Design review of a minibinder against the thioesterase YigI

The target is the medium/long-chain acyl-CoA thioesterase YigI from a Rhodobacterales bacterium.

Target sequence: MIKKIEISFKKQIFMKTIGAYLGKTKSGYCEIILPFNKKITQQHGLVHGGILSTIADNACAFAAFSLMKDTFQPLTIEFKINFLTQQDYDYLIAKGIVLRAGKSITHTKSEIYSVLKKKETLISFSTATIKSTKIIKEL

Starting binder sequence: SDDDGESEEERRQRERARNAIDDNMERTLRDLDDGYGPDQIRGAAESLSEVARMFFKDPRELREALREIREFARRALQ

Computed backbone of the complex, before any changes:
Amino acid sequence: MIKKIEISFKKQIFMKTIGAYLGKTKSGYCEIILPFNKKITQQHGLVHGGILSTIADNACAFAAFSLMKDTFQPLTIEFKINFLTQQDYDYLIAKGIVLRAGKSITHTKSEIYSVLKKKETLISFSTATIKSTKIIKEL
Amino acid sequence: SDDDGESEEERRQRERARNAIDDNMERTLRDLDDGYGPDQIRGAAESLSEVARMFFKDPRELREALREIREFARRALQ
């Protein structure tokens, strides 16, 4: 279970570029950690909404992926994010959580927390619908 | 370095980096048996090392941070 998630996450060069890595990962749950990074922080210390969207979507997809058969991979078919607030941070935690796993459709949420001097603040909330798709073989 | 050239903003960013590095090593070691595999540990070490290289300009501070991160990874991977 964890090995397939690690392999899939490593294939995303973008996540390495922004300094994101996998935190705690369990059945139906996935954390993505994003330490403070100049490259993604606007000049006022705020994180670009696209970055928040990326780690929220990834956390949802990998939480769902943790419950799929190894011959399937996640595909996000619907994603909505609410940007609740912004503040300074030492790092961000995106927590992806499965709400309900069906045969081919998994409903998920994610919460992003900013952490500043160990104090967590919820800064965004997302929902996503994740489709189980069979892993495609190249012909 | 402790020179007078470090701006207040640079000081704040360095402190953020130190906090991120220290706290994430601590929380990972605390919960090591609950949801962490080898690649997560290696990914954490790589990312936290990049944070250190980005924000620690004093060579002594950087070497110490990188050593601490290496030791974190060694212990977590045992």
């Amino acid at each position: 279970m964890i090995k397939k998630i690690e392999i899939s996450f490593k294939k995303q060069i973008f996540m390495k570029t922004i300094g994101a890595y996998l935190g705690k990962t369990k059945s139906g749950y996935c954390e993505i950690i994003l330490p403070f990074n100049k490259k993604i922080t606007q000049q006022h210390g705020l994180v670009h909404g696209g970055i928040l969207s990326t780690i929220a979507d990834n956390a949802c997809a990998f939480a769902a992926f943790s419950l799929m058969k190894d011959t399937f991979q996640p595909l996000t078919i619907e994603f909505k994010i609410n940007f609740l607030t912004q503040q300074d941070y030492d790092y961000l935690i995106a927590k992806g959580i499965v709400l309900r796993a069906g045969k081919s459709i998994t409903h998920t949420k994610s919460e992003i927390y900013s952490v500043l001097k160990k104090k967590e603040t919820l800064i965004s909330f997302s929902t996503a619908t994740i489709k189980s798709t069979k892993i495609i073989k190249e012909l | 370095s402790d020179d007078d050239g470090e701006s207040e903003e640079e000081r704040r960013q360095r402190e953020r980096a130190r906090n991120a590095i220290d706290d994430n090593m601590e929380r990972t070691l605390r919960d090591l048996d609950d949801g962490y595999g080898p690649d997560q540990i290696r990914g954490a070490a790589e990312s936290l090392s990049e944070v250190a290289r980005m924000f620690f300009k004093d060579p002594r501070e950087l070497r110490e941070a990188l050593r601490e991160i290496r030791e974190f990874a060694r212990r977590a991977l045992q």

All structures and binding effects described here are computed predictions, not measurements.

Round 1 changes binder Gln40 to Leu and Met54 to Asn. Against the starting design, which is the first parent, the pair is predicted to lose heavily on binding. In helix 2, Gln40 rests on target Glu6 and Leu22 and hydrogen-bonds to the Gly23 backbone, while Met54 lies against target Asn37 and Lys38. A leucine side chain cannot make that bond, but the variant has no reliable pose and neither substitution can be blamed alone.

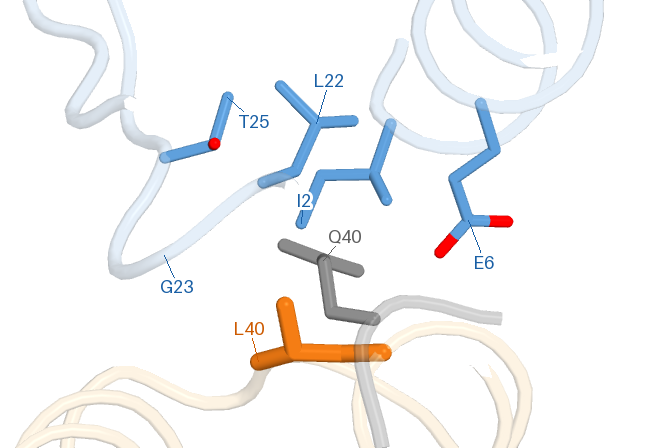
Gln40 to Leu is laid onto the parent's pose, with the old side chain gray, the new one orange and target residues including Glu6, Leu22 and Gly23 blue. Here and below, any dashes link polar atoms that lie close in one sampled model; the text counts only contacts that most of the models share.

Round 2 changes binder Arg27 to Asn and Val51 to Lys. Incorporating both is expected to reduce affinity sharply. In the parent, Arg27 forms a salt bridge with target Glu31 and Val51 touches target Pro35. The variant cannot be placed with confidence; removing the charge pair or putting a charge on a nonpolar contact could each be responsible.

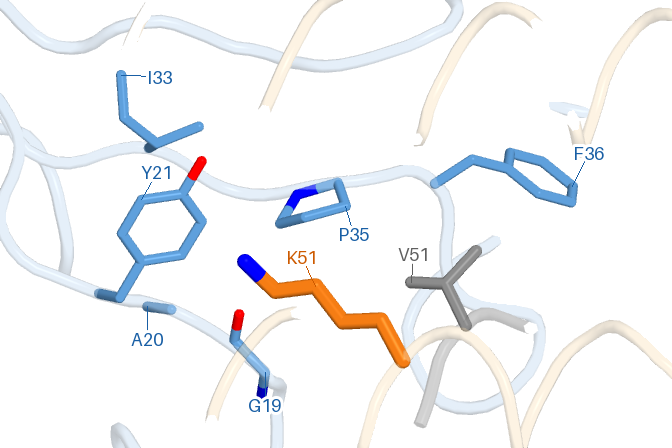
Val51 to Lys is overlaid on the parent's pose near target Tyr21, Ile33 and Pro35.

In round 3, the predicted outcome for binder Asp23 to Gln is a wash, and the parent stays. This helix 1 position trades a hydrogen bond to target Tyr91 for bonds to target Asp90 and the Lys118 backbone. Both side chains lie against Tyr91 and Lys118, which may explain the even exchange.

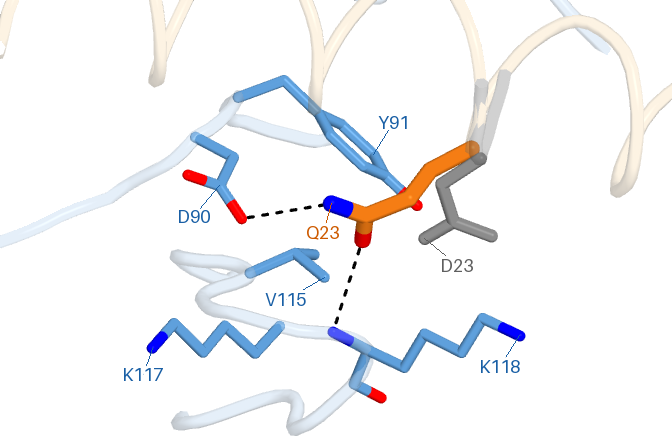
Asp23 to Gln is shown with target Asp90, Tyr91 and Lys118.

Round 4 changes binder Thr28 to Ile and Gln40 to His. Here the pair raises predicted binding and becomes the parent. His40 keeps the glutamine's contacts, adds hydrogen bonds to target Glu6 and Thr25, and settles against Gly23. A ring that both donates and accepts hydrogen bonds plausibly suits this polar patch. Position 28 makes no lasting target contact before or after, but may share the credit.

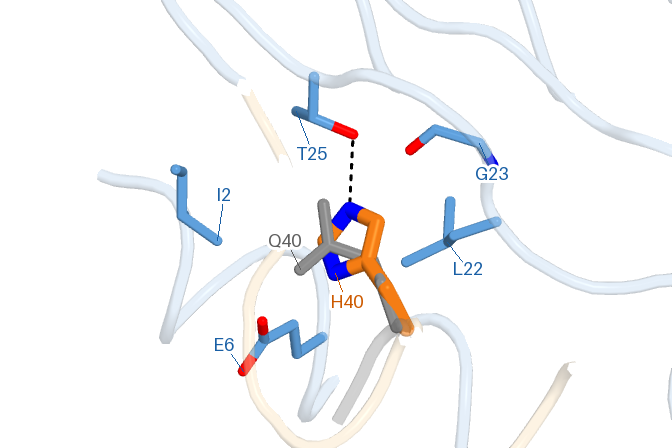
Gln40 to His is shown with target Glu6, Leu22, Gly23 and Thr25.

In round 5, with binder Arg16 changed to Tyr, the modelled interaction is strongly disfavoured. Arg16, in helix 1, lies on target Phe36 and forms a salt bridge with Asp88. No dependable pose emerges for tyrosine, whose lack of positive charge is a likely cause.

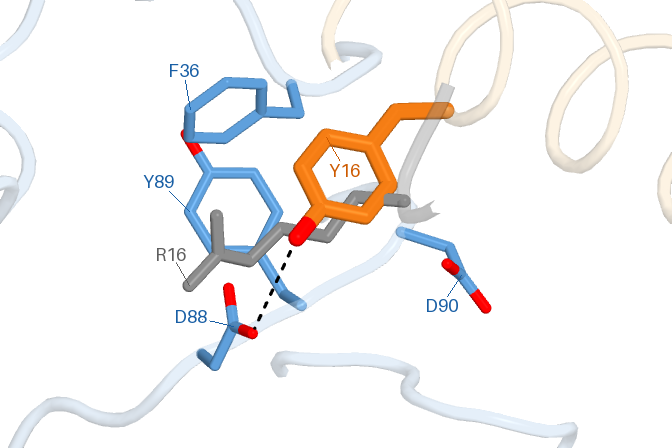
Arg16 to Tyr is shown with target Phe36 and Asp88.

In round 6, binder Asp23 to Ser is predicted to weaken binding. Serine still hydrogen-bonds to target Tyr91 but no longer reaches Lys118. The binder shifts, and its Gly35 loses a backbone hydrogen bond to target Thr25. Since glutamine is tolerated, reach seems to matter more here than charge.

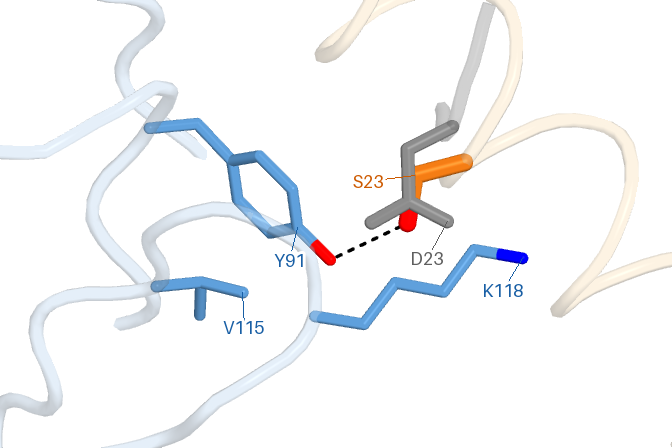
Asp23 to Ser is shown with target Tyr91 and Lys118.

Round 7 changes binder Ala20 to Arg. Against the parent, it is predicted to lose by a wide margin. Ala20 sits in helix 1, close against target Asp90 and Tyr91. The variant's placement is uncertain, but there is probably too little room for arginine, despite the nearby acid.

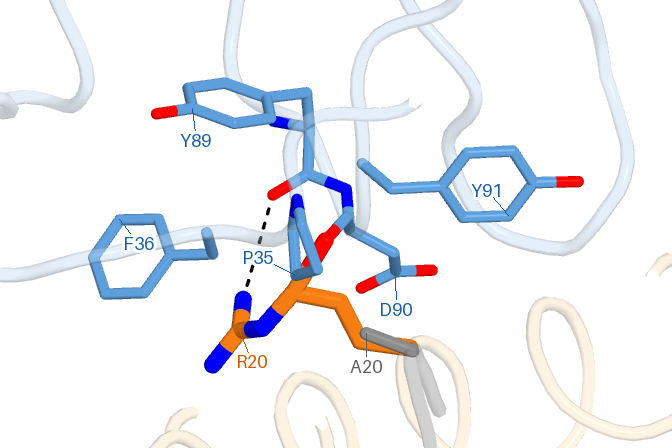
Ala20 to Arg is shown with target Pro35, Asp90 and Tyr91.

Round 8 changes binder Tyr36 to Thr and His40 to Met. Incorporating them is expected to reduce affinity. The loop residue Tyr36 covers target Gly23 and Lys24, contacts the smaller threonine gives up. Met40 touches target Ile2 and Leu22 and bonds to Glu6 through its backbone, but lacks histidine's side-chain hydrogen bonds. Either loss could account for the result.

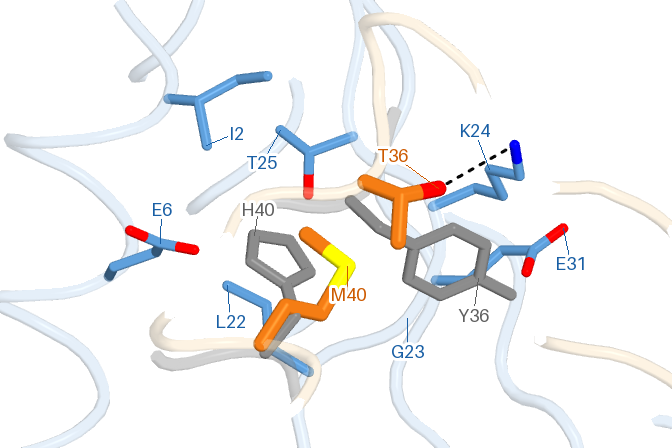
Tyr36 to Thr and His40 to Met are shown with target Glu6, Leu22, Gly23 and Lys24.

In round 9, the computed outcome for binder Leu62 to Arg is a gain, and it is carried forward. Neither residue steadily touches the target from this site in helix 3. Elsewhere, binder Asp34 gains contact with target Lys26, and the backbone of binder Asp39 bonds to target Glu6. The effect appears indirect, and its cause is unclear.

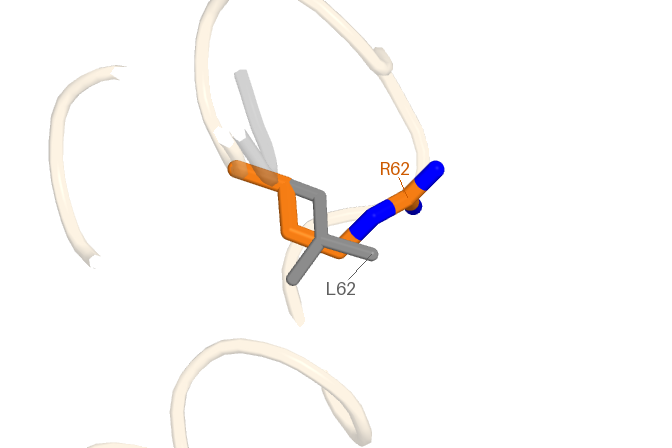
Leu62 to Arg is shown, with no target residue close enough to draw.

Round 10 changes binder Arg42 to Tyr. Here the substitution lowers predicted binding greatly. Neither side chain engages the target from this helix 2 site, so direct contacts do not explain it. Binder Asp31 does ease off target Lys24, and binder Asp34 loses its salt bridge to target Lys26, suggesting a disturbed loop.

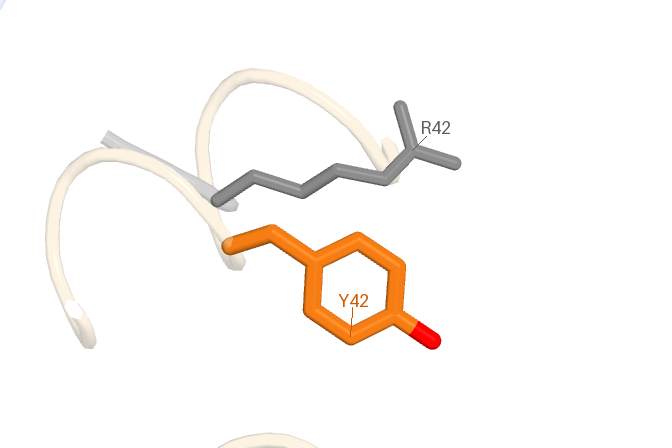
Arg42 to Tyr is shown, with no target residue within drawing range.

In round 11, with binder Met54 changed to Gln, the modelled interaction is favoured, and the variant becomes the parent. Methionine only leans on target Asn37, whereas glutamine hydrogen-bonds to the backbone of target Lys38. An amide of similar length probably suits this polar loop better.

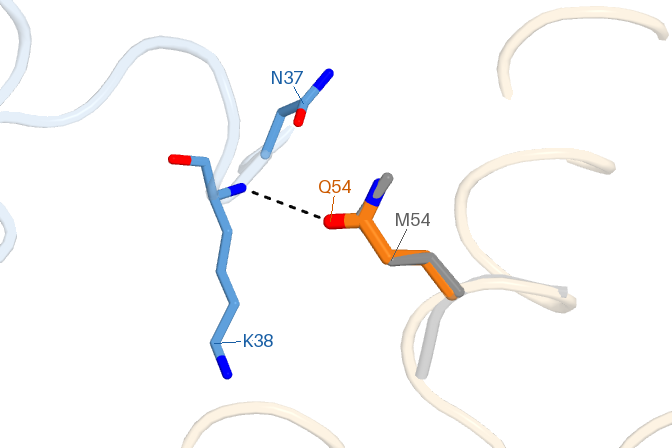
Met54 to Gln is shown with target Asn37 and Lys38.

In round 12, binder Ser47 to Asp is predicted to weaken binding severely. Both residues touch target Tyr21 from helix 2, but only serine hydrogen-bonds to the backbone of target Gly19. The site likely needs a donor, which a charged carboxylate cannot supply.

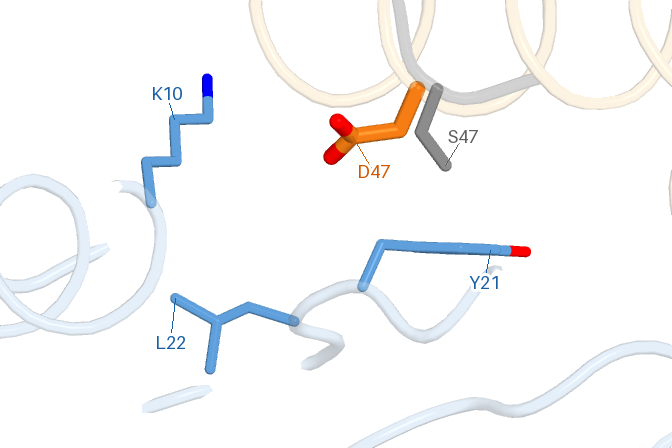
Ser47 to Asp is shown near target Lys10, Tyr21 and Leu22, with the parent laid onto the new pose.

Round 13 changes binder Gly37 to Lys. Against the parent, it is expected to lose badly on binding. The loop glycine's backbone hydrogen-bonds to target Glu6, while lysine instead touches target Ile2. The backbones of binder Asp39 and His40 also release Glu6, so glycine may permit the turn that holds this carboxylate.

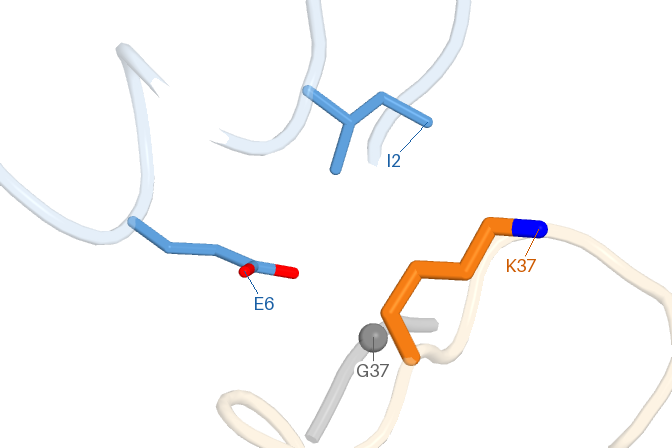
Gly37 to Lys is shown with target Ile2 and Glu6.

Round 14 changes binder Leu48 to Tyr. Incorporating it is predicted to cut affinity steeply. Leu48, in helix 2, only grazes target Tyr21 and Pro35. Tyrosine makes fuller contact with Tyr21, but binder Arg16, Asp31 and Asp34 lose packing against target Asp88, Lys24 and Lys26, respectively. The larger ring may unsettle the overall fit.

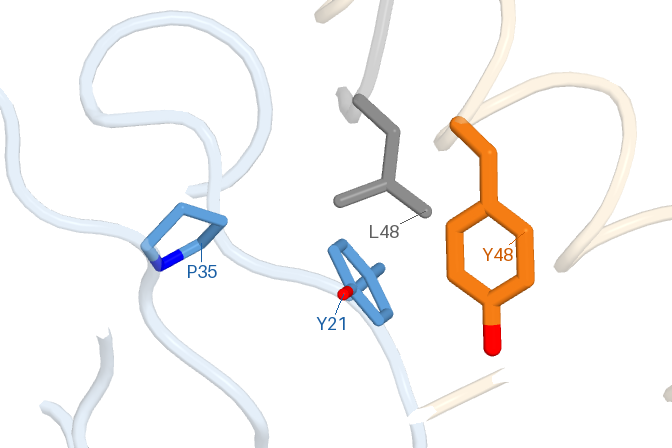
Leu48 to Tyr is shown with target Tyr21 and Pro35.

In round 15, the predicted outcome for binder Ala20 to Lys with Asp31 to Tyr is a large loss. In the parent, Ala20 touches target Asp90 and Asp31 forms a salt bridge with target Lys24. The variant yields no trustworthy pose. Crowding at position 20 would echo round 7, but removing the acid could matter too.

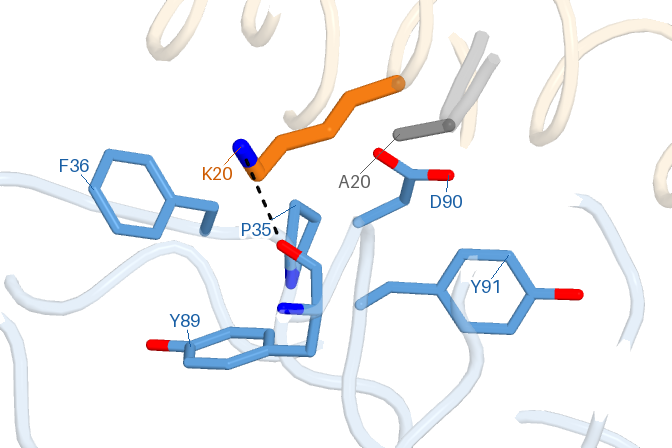
Ala20 to Lys is shown with target Pro35, Asp90 and Tyr91.

Round 16 changes binder Asn24 to Trp. Here the substitution lowers computed binding drastically. Asn24, in helix 1, hydrogen-bonds to target Tyr21 and touches Tyr91. Tryptophan spreads over target Gly23, Ile33, Tyr91 and Ile93 but forfeits that bond, and packing against target Asp88, Lys118 and Lys24 is lost elsewhere. The added nonpolar contact apparently does not compensate.

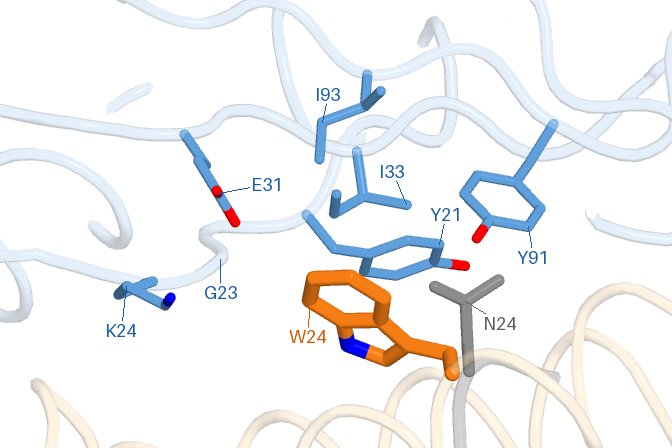
Asn24 to Trp is shown with target Tyr21, Ile33, Tyr91 and Ile93.

In round 17, with binder His40 changed to Gln and Gln54 to Asp, the modelled interaction is essentially unaffected, and the parent stays. Gln40 retains contact with target Glu6 and Leu22 and the bond to Gly23, but drops the hydrogen bonds to Glu6 and Thr25. Asp54 merely brushes target Lys38, without the backbone bond. These losses do not explain a tie, and they caution against treating those bonds as essential.

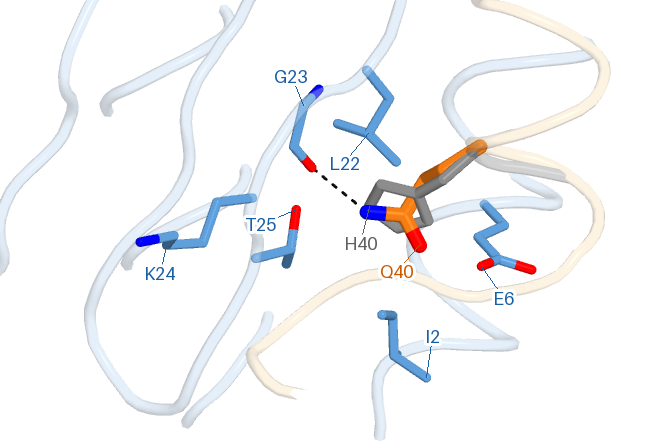
His40 to Gln is shown with target Glu6, Leu22, Gly23 and Thr25.

The best design is the round 11 variant, carrying Thr28 to Ile, Gln40 to His, Met54 to Gln and Leu62 to Arg. It is predicted to bind far better than the start, with a confidently modelled interface.

Final binder sequence: SDDDGESEEERRQRERARNAIDDNMERILRDLDDGYGPDHIRGAAESLSEVARQFFKDPRERREALREIREFARRALQ

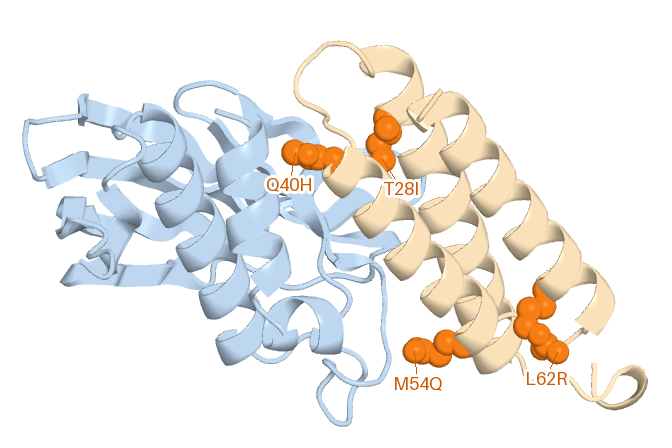
The final complex is shown with the target pale blue, the binder pale orange and the side chains that differ from the start as orange spheres.

The predictions favour a close-fitting, largely polar interface. Binder Arg16, Arg27, Asp31 and Asp34 supply opposite charges to target Asp88, Glu31, Lys24 and Lys26, though only Arg16 is tested alone. Elsewhere on the binder, they favour a small residue at 20, enough length at 23 to reach target Lys118, asparagine at 24 for target Tyr21, glycine at 37 beside target Glu6, and serine at 47 for the target backbone. Glutamine is preferred to methionine at 54, while support for tyrosine at 36 and histidine or glutamine at 40 comes only from paired substitutions.

They disfavour long basic residues at binder positions 20 and 37, large aromatics at 24 and 48, and an acid at 47. Positions away from the target also deserve care, since the predictions prefer arginine to tyrosine at 42 and to leucine at 62.